Fitting a nanobody to the strands of SecB

An exposed protein strand poses a mixed chemical problem. Its backbone offers hydrogen bonds to a partner that lines up with it, while its side chains set charges next to greasy groups, so a binder must cover the nonpolar surface without stranding the polar parts. The site here, on the preprotein translocase subunit SecB from Acidaminococcus, consists mostly of strands, with a few helix and loop residues nearby.

Target sequence: MDFQEKQLSSLQMQHLHVKDIKFSATGKEPVRPTKMNVAFHVDKNVQSDSKMAVELSCDIDIPEIAQMQVKLAADFETDGNVPVESMLKNAIAIMFPFLRSQVTLVTSQPNFRPIILPIININNLVK

Starting nanobody: QVQLVESGGGLVQTGGSLRLSCAASGRTSSTIRFGWFRQAPGKEREFVSSIRGLFGDTFYANSVKGRFTISRDNAKNTVYLQMNSLKAEDTAVYYCAAGEGLIAPRSSPSGYDYWGQGTQVTVSS

In silico complex, binder last:
């Protein structure tokens, strides 16, 4: 407990949950490999210097085959030594493995190839 | 490269309605984000509304909630802003904007990479 409690002191996540999952498929089979479009979206609500809510979502479009979205939400809190808004990239990095897991779960359907989102550099993802 | 062309602006009386259109062309993805911004004379450009993601998540500035509706037609690659119950303070040049790729704030101009030329909306008494 002692070592892990010290490692959690600067940014803590609470109430991580799936806010929304959408999946729609046409039933068409691809004639050849089809391009896949992926986009990520973030929204934040800074509640105080030490607290913010973050939503992280992924949209996946496989033209003529399927469309899907997974949206996660969580609350983040600091100990007050660092403004919570400055830790947005850290918050996204904490949420991203859960987003990956949900995308794989949603795409593990009959006649569908499961999608595993790759490991990404959050610094390159966020403007 | 994405190109945006606004239309539908004009002169309308207080309480009236207008529908703005924004035709997008060039290389766009199905996950492109769209927004409407406006700029009144002598003021900074302000956020009006946005639509993003495959399923069309919409967002509105508090000043237009309940009066304005953003929508899009993916087949026509066109975004609309239906403006109802117009007020004198809605007078501005309205800009369509689009952004792709990286995660960016929904209500900030920094979240959008492409901009149209603007269309004038004038609300008179």
């Amino acid at each position: 407990m002692d070592f892990q409690e010290k490692q959690l002191s600067s940014l803590q996540m609470q109430h991580l949950h799936v806010k929304d999952i959408k999946f729609s498929a046409t039933g068409k089979e691809p004639v050849r490999p089809t391009k896949m479009n992926v986009a990520f979206h973030v929204d934040k609500n800074v509640q105080s210097d030490s607290k913010m809510a973050v939503e992280l979502s992924c949209d996946i479009d496989i033209p003529e085959i399927a469309q899907m979205q997974v949206k996660l939400a969580a609350d983040f809190e600091t100990d007050g030594n660092v403004p919570v808004e400055s830790m947005l990239k850290n918050a996204i990095a904490i949420m991203f493995p859960f987003l990956r897991s949900q995308v794989t779960l949603v795409t593990s359907q009959p006649n569908f190839r499961p999608i595993i989102l790759p490991i990404i550099n959050i610094n390159n993802l966020v403007k | 490269q994405v190109q945006l062309v606004e239309s539908g602006g004009g002169l309308v009386q207080t309480g009236g309605s207008l529908r703005l259109s924004c035709a997008a062309s060039g290389r766009t993805s199905s996950t492109i984000r769209f927004g409407w911004f406006r700029q009144a004379p002598g003021k900074e450009r302000e956020f009006v509304s946005s639509i993003r993601g495959l399923f069309g998540d919409t967002f509105y500035a508090n000043s237009v909630k309940g009066r304005f509706t953003i929508s899009r037609d993916n087949a026509k690659n066109t975004v609309y802003l239906q403006m109802n119950s117009l007020k004198a303070e809605d007078t501005a040049v309205y800009y369509c904007a689009a952004g792709e790729g990286l995660i960016a704030p929904r209500s900030s101009p920094s979240g959008y990479d492409y901009w149209g030329q603007g269309t004038q909306v004038t609300v008179s008494s």

Residues are numbered sequentially along each chain, without an antibody numbering scheme. Nothing was measured in a lab: the structures are predictions, and each effect is judged by the prediction model's interface score. Every design is compared with the parent, meaning the best design so far.

R33L, in CDR1, leaves predicted affinity about level, and the parent stays. The arginine lies against the target's H41, close to the like charge of target K127. Leucine keeps the histidine contact and removes that charge, while binder L54 loses touch with target I60. Relieving the apparent repulsion brings no net benefit.

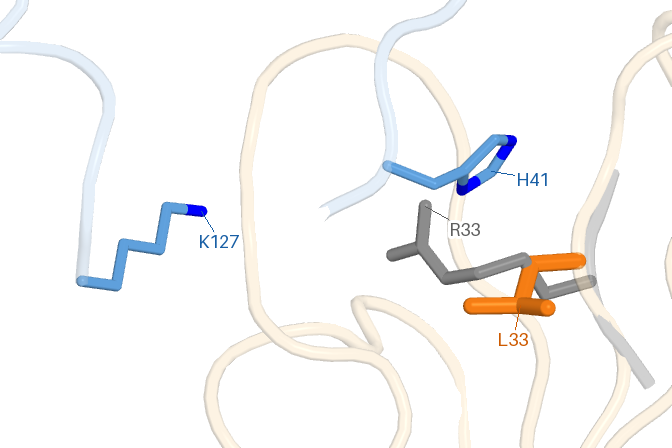
R33L beside target H41 and K127, with the old side chain gray, the new one orange and target residues blue. Here and below, any dashes link polar atoms that lie close in one sampled model; only those that persist from model to model count as bonds in the text.

D113W, in CDR3, is expected to reduce affinity and is not kept. The aspartate forms a salt bridge with target K127. With tryptophan, the model cannot place the binder reliably, so the lost charge and the added bulk are both possible causes.

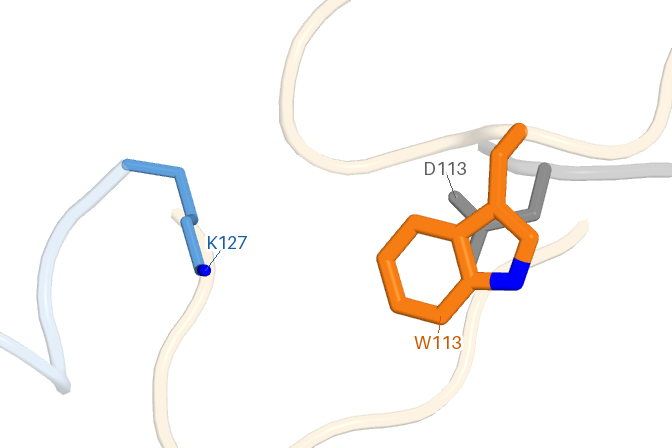
D113W near target K127.

With F55N, in CDR2, predicted affinity falls sharply, and the edit is dropped. The phenylalanine rests on target K22, Q67, M68 and Q69. Even polar residues like lysine and glutamine have hydrocarbon stems that a ring can cover. Small, polar asparagine probably cannot do that job, though the variant's pose is too uncertain to show it.

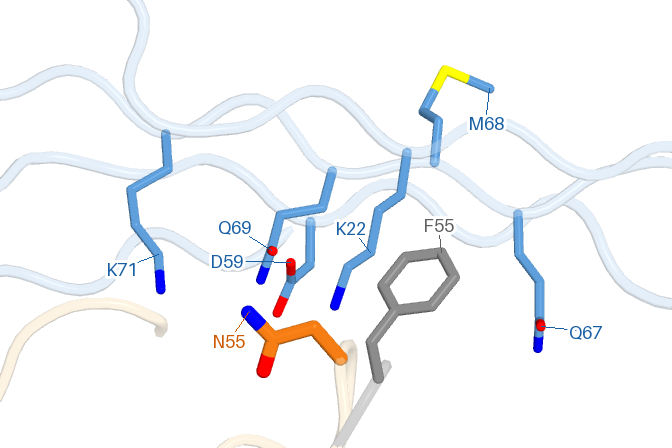
F55N, laid onto the parent's pose, with target K22, D59, Q67, M68, Q69 and K71.

D113E makes no appreciable difference to the score, so aspartate stays. Glutamate keeps the negative charge but has no lasting contact with target K127 or any other target residue. The salt bridge therefore seems dispensable, and its loss alone is unlikely to explain the tryptophan result.

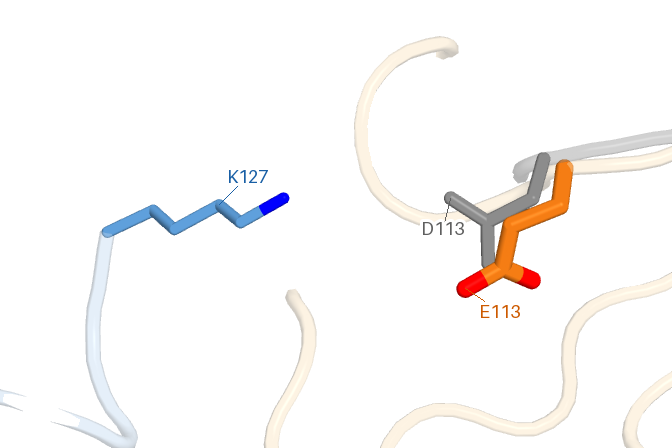
D113E near target K127.

P105V, in CDR3, is expected to enhance affinity greatly, and this design becomes the parent. Proline has no consistent contact, whereas valine settles against target V42 and L88. Elsewhere, binder S30, R33 and R52 gain hydrogen bonds to target N37, H41 and S57, respectively. Binder R33 is no longer close to target K127, and binder L102 and I103 each give up a hydrophobic contact. Valine suits a nonpolar patch and, unlike proline, has a backbone NH and favors extended strands, so the gain may reflect both local packing and a reseated loop.

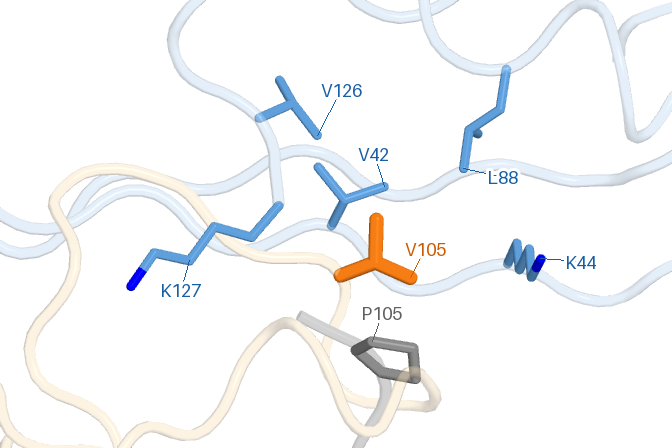
P105V among target V42, K44, L88, V126 and K127.

R33K is inferior by the score and is set aside. In this parent, the arginine both touches target H41 and hydrogen-bonds to it. Lysine retains only the touch, and binder L102 and V105 lose target V38 and L88. Charge alone is evidently not enough. The earlier leucine was tolerated in a parent lacking this hydrogen bond, which may explain the difference.

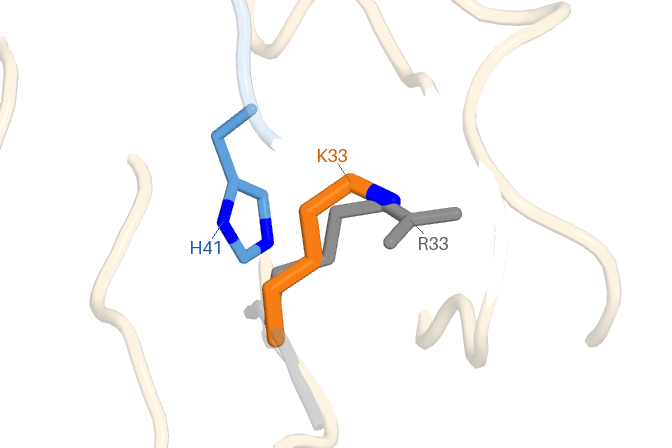
R33K beside target H41.

G111R, in CDR3, is expected to hurt a great deal and is discarded. Glycine makes no regular contact, while arginine reaches target K127 and hydrogen-bonds to its backbone. However, binder I103 parts from target V126, and binder V105 from target L88. A like-charge approach between binder R52 and target K71 also disappears, without rescuing the design. The new contact may cost more in hydrophobic packing than it returns, or the loop may need glycine's flexibility.

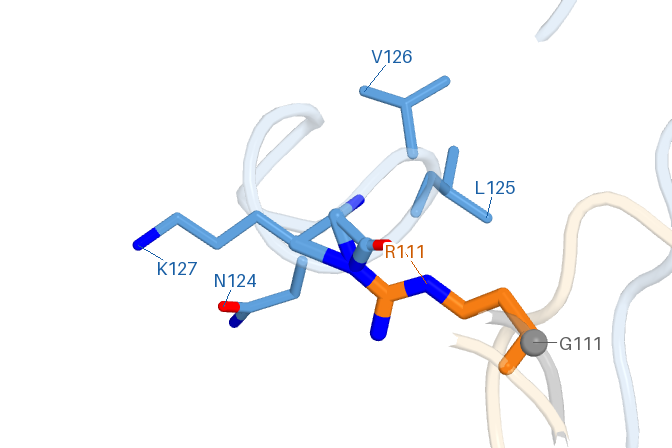
G111R alongside target N124, L125, V126 and K127.

Predicted affinity falls with D57W, in CDR2, and the parent is unchanged. The aspartate forms salt bridges with target K22 and K71 and a hydrogen bond with Q69. Tryptophan spreads across those residues plus target D20 and V70. Binder L54, F55 and I103 also gain contacts, though L102 loses one. Wider coverage apparently does not repay the loss of an acid between two lysines.

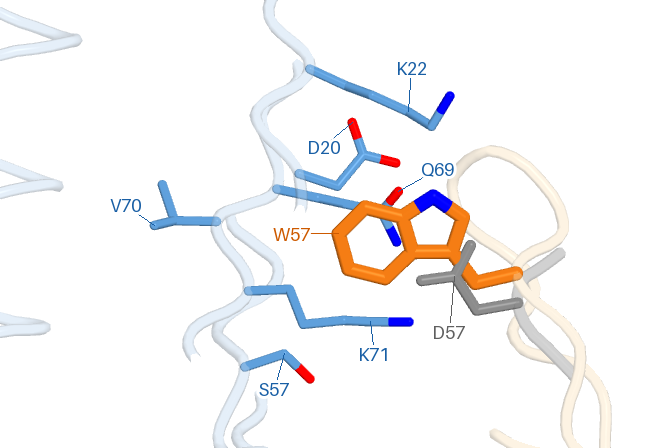
D57W with target D20, K22, S57, Q69, V70 and K71.

S30N, in CDR1, is far inferior by the score and is not carried forward. Serine hydrogen-bonds to target N37 and D61, but asparagine holds on to neither. Binder R33 also loses its hydrogen bond to target H41, and binder R52 switches its salt bridge from target D59 to D43. These scattered changes suggest that the binder shifts when the short hydroxyl side chain is replaced.

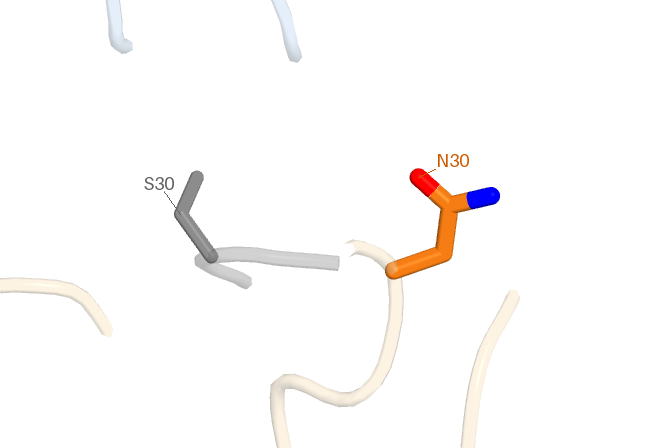
S30N, with the old binder laid onto the new pose and no target residue close enough to draw.

F59L, in CDR2, is expected to help, and it gives the new parent. Phenylalanine contacts target D43 and K44, and leucine only D43. Meanwhile, binder T31 picks up target V38, and binder I103 regains target V42. The smaller side chain may let the other loops sit more snugly, although its own contacts do not explain the gain.

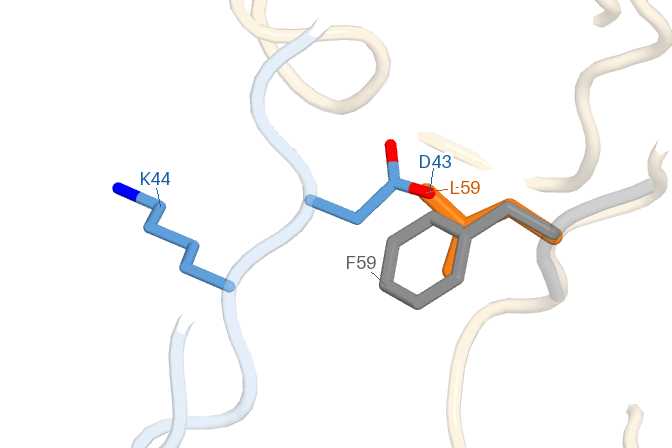
F59L next to target D43 and K44.

A104L, in CDR3, lowers predicted affinity, so alanine remains. Both residues make backbone hydrogen bonds with target F40 and V42, pairing as neighboring strands do, and leucine's larger side chain adds no contact. Binder R33 gains target A39, but binder S30, T31 and I103 lose packing against target D61, V38 and V42. The extra bulk probably disturbs the fit around it.

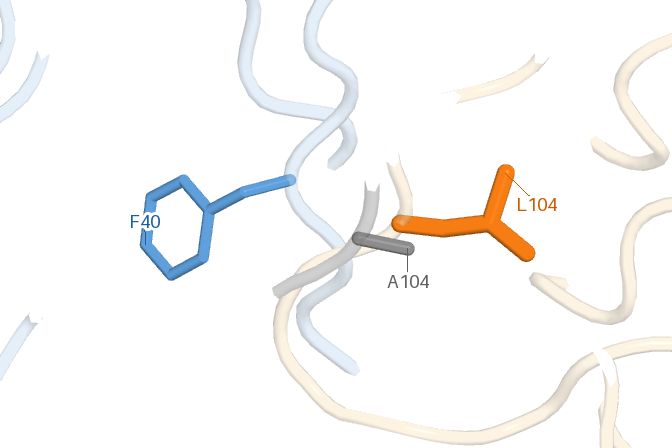
A104L beside target F40.

D57W, now made in the parent carrying L59, is expected to reduce affinity substantially and is again dropped. The aspartate's hydrogen bond to target Q69 and salt bridge with K71 give way to simple contact with target S57 and K71. The ring lies differently in the two backgrounds, but both results point to a preference for the carboxylate.

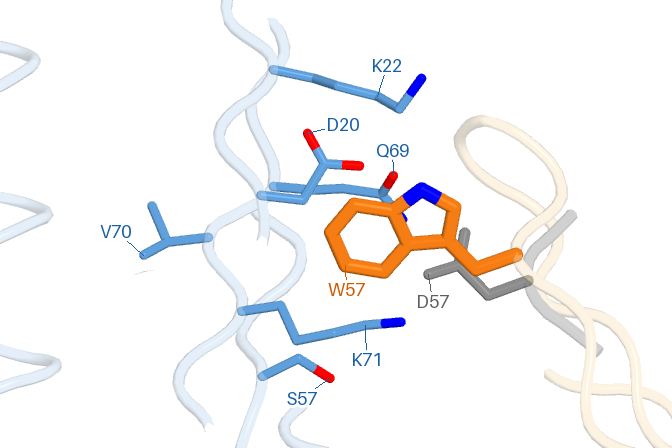
D57W in the newer parent, with target D20, K22, S57, Q69, V70 and K71.

Predicted affinity rises with R52K, in CDR2, and the edit passes into the parent. Lysine preserves arginine's contact with target H41, hydrogen bond to S57 and salt bridge with D59, and it also fits closely against that aspartate. A compact charged tip may suit this spot better than a broad guanidinium group.

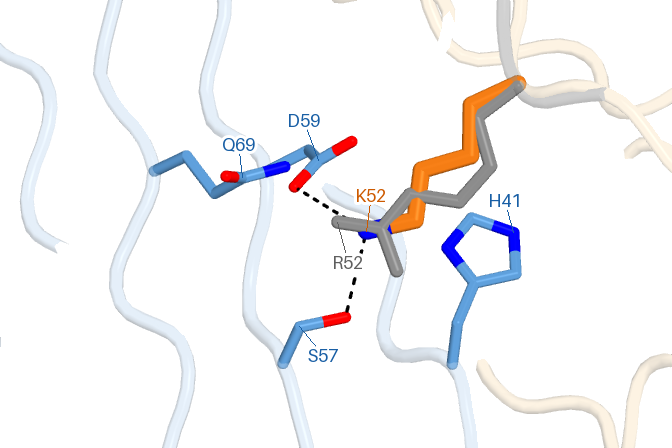
R52K among target H41, S57, D59 and Q69.

K52N is expected to hurt, and lysine is retained. Asparagine hydrogen-bonds to target H41 but gives up target S57 and D59. Binder D57 now lies near the like charge of target D59, and binder S30 loses its hold on target N37 and D61, although binder I32 gains target A39. Position 52 seems to need the reach and positive charge that lysine and arginine share.

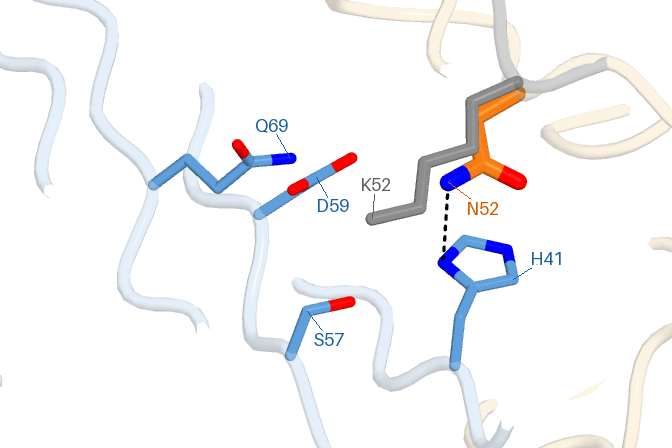
K52N among target H41, S57, D59 and Q69.

S108D, in CDR3, is neutral by the score and is not adopted. Serine only grazes target K127, and aspartate only grazes target V126, forming no salt bridge. Binder I103 loses target V42 and V126 without a clear penalty, so a lost contact need not lower a prediction.

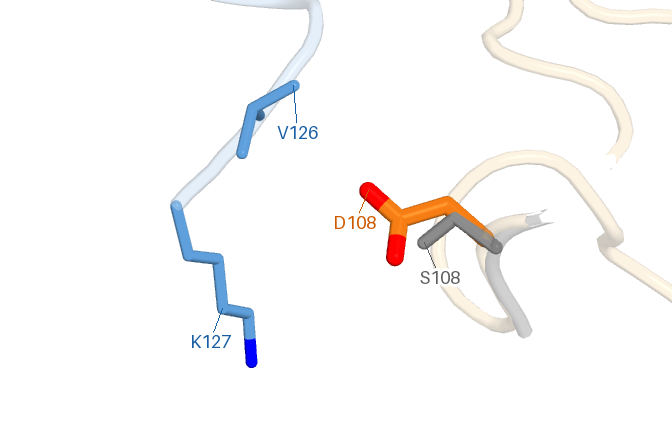
S108D near target V126 and K127.

R106Y, in CDR3, brings a steep fall in predicted affinity and is left behind. Arginine lies on target H41, forms a salt bridge with D43 and pairs its backbone with V42. Tyrosine touches H41 and D43 and hydrogen-bonds to the histidine, but loses both the salt bridge and the backbone pairing. Binder K52 and D57 gain salt bridges with target D43 and K22, while binder S30 and T31 lose contacts. The arginine probably helps hold the binder in register.

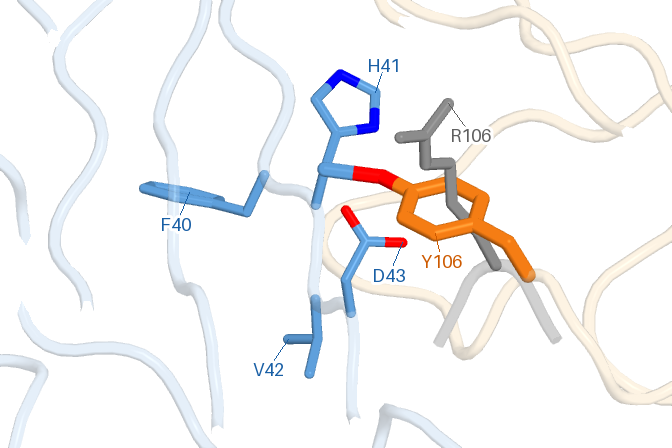
R106Y with target F40, H41, V42 and D43.

The best design overall carries P105V, F59L and R52K. It is far superior to the starting nanobody by the score, and its interface is predicted with confidence.

Final nanobody: QVQLVESGGGLVQTGGSLRLSCAASGRTSSTIRFGWFRQAPGKEREFVSSIKGLFGDTLYANSVKGRFTISRDNAKNTVYLQMNSLKAEDTAVYYCAAGEGLIAVRSSPSGYDYWGQGTQVTVSS

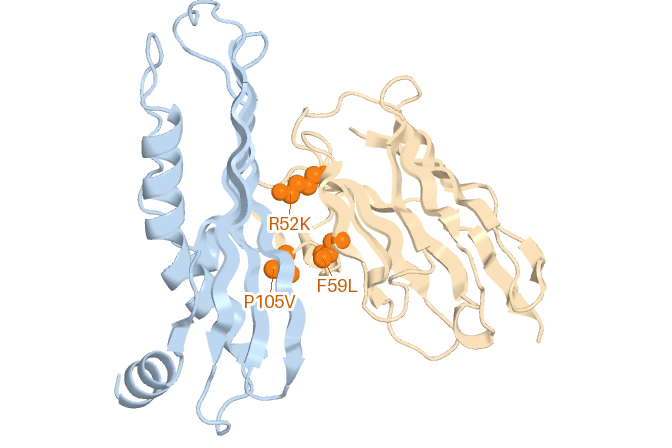
The final complex, with the target pale blue, the binder pale orange and the side chains that differ from the start as orange spheres.

For this target, the predictions favor a CDR3 that pairs its backbone with target F40 and V42, using binder positions 102, 104 and 106. Aliphatic side chains at 102, 103 and 105 cover the nonpolar surface of target V38, F40, V42, L88, L125 and V126, with valine at 105 giving the largest predicted gain. Alanine is preferred to leucine at 104, and glycine to arginine at 111.

Around that core, the predictions favor specific polar partners: binder S30 for target N37 and D61, binder R33 for target H41, binder K52 for target S57 and D59, binder D57 for target Q69 and K71, and binder R106 for target D43. They also favor phenylalanine at binder position 55, over target K22 and Q67 to Q69, and leucine in place of phenylalanine at binder position 59.

The changes they advise against are trading those salt bridges for aromatic rings, giving up the ring at 55 for a small polar group, and adding bulk at 30, 104, 111 or 113. Pursuing target K127 with further contacts or acids brings no predicted benefit in these designs.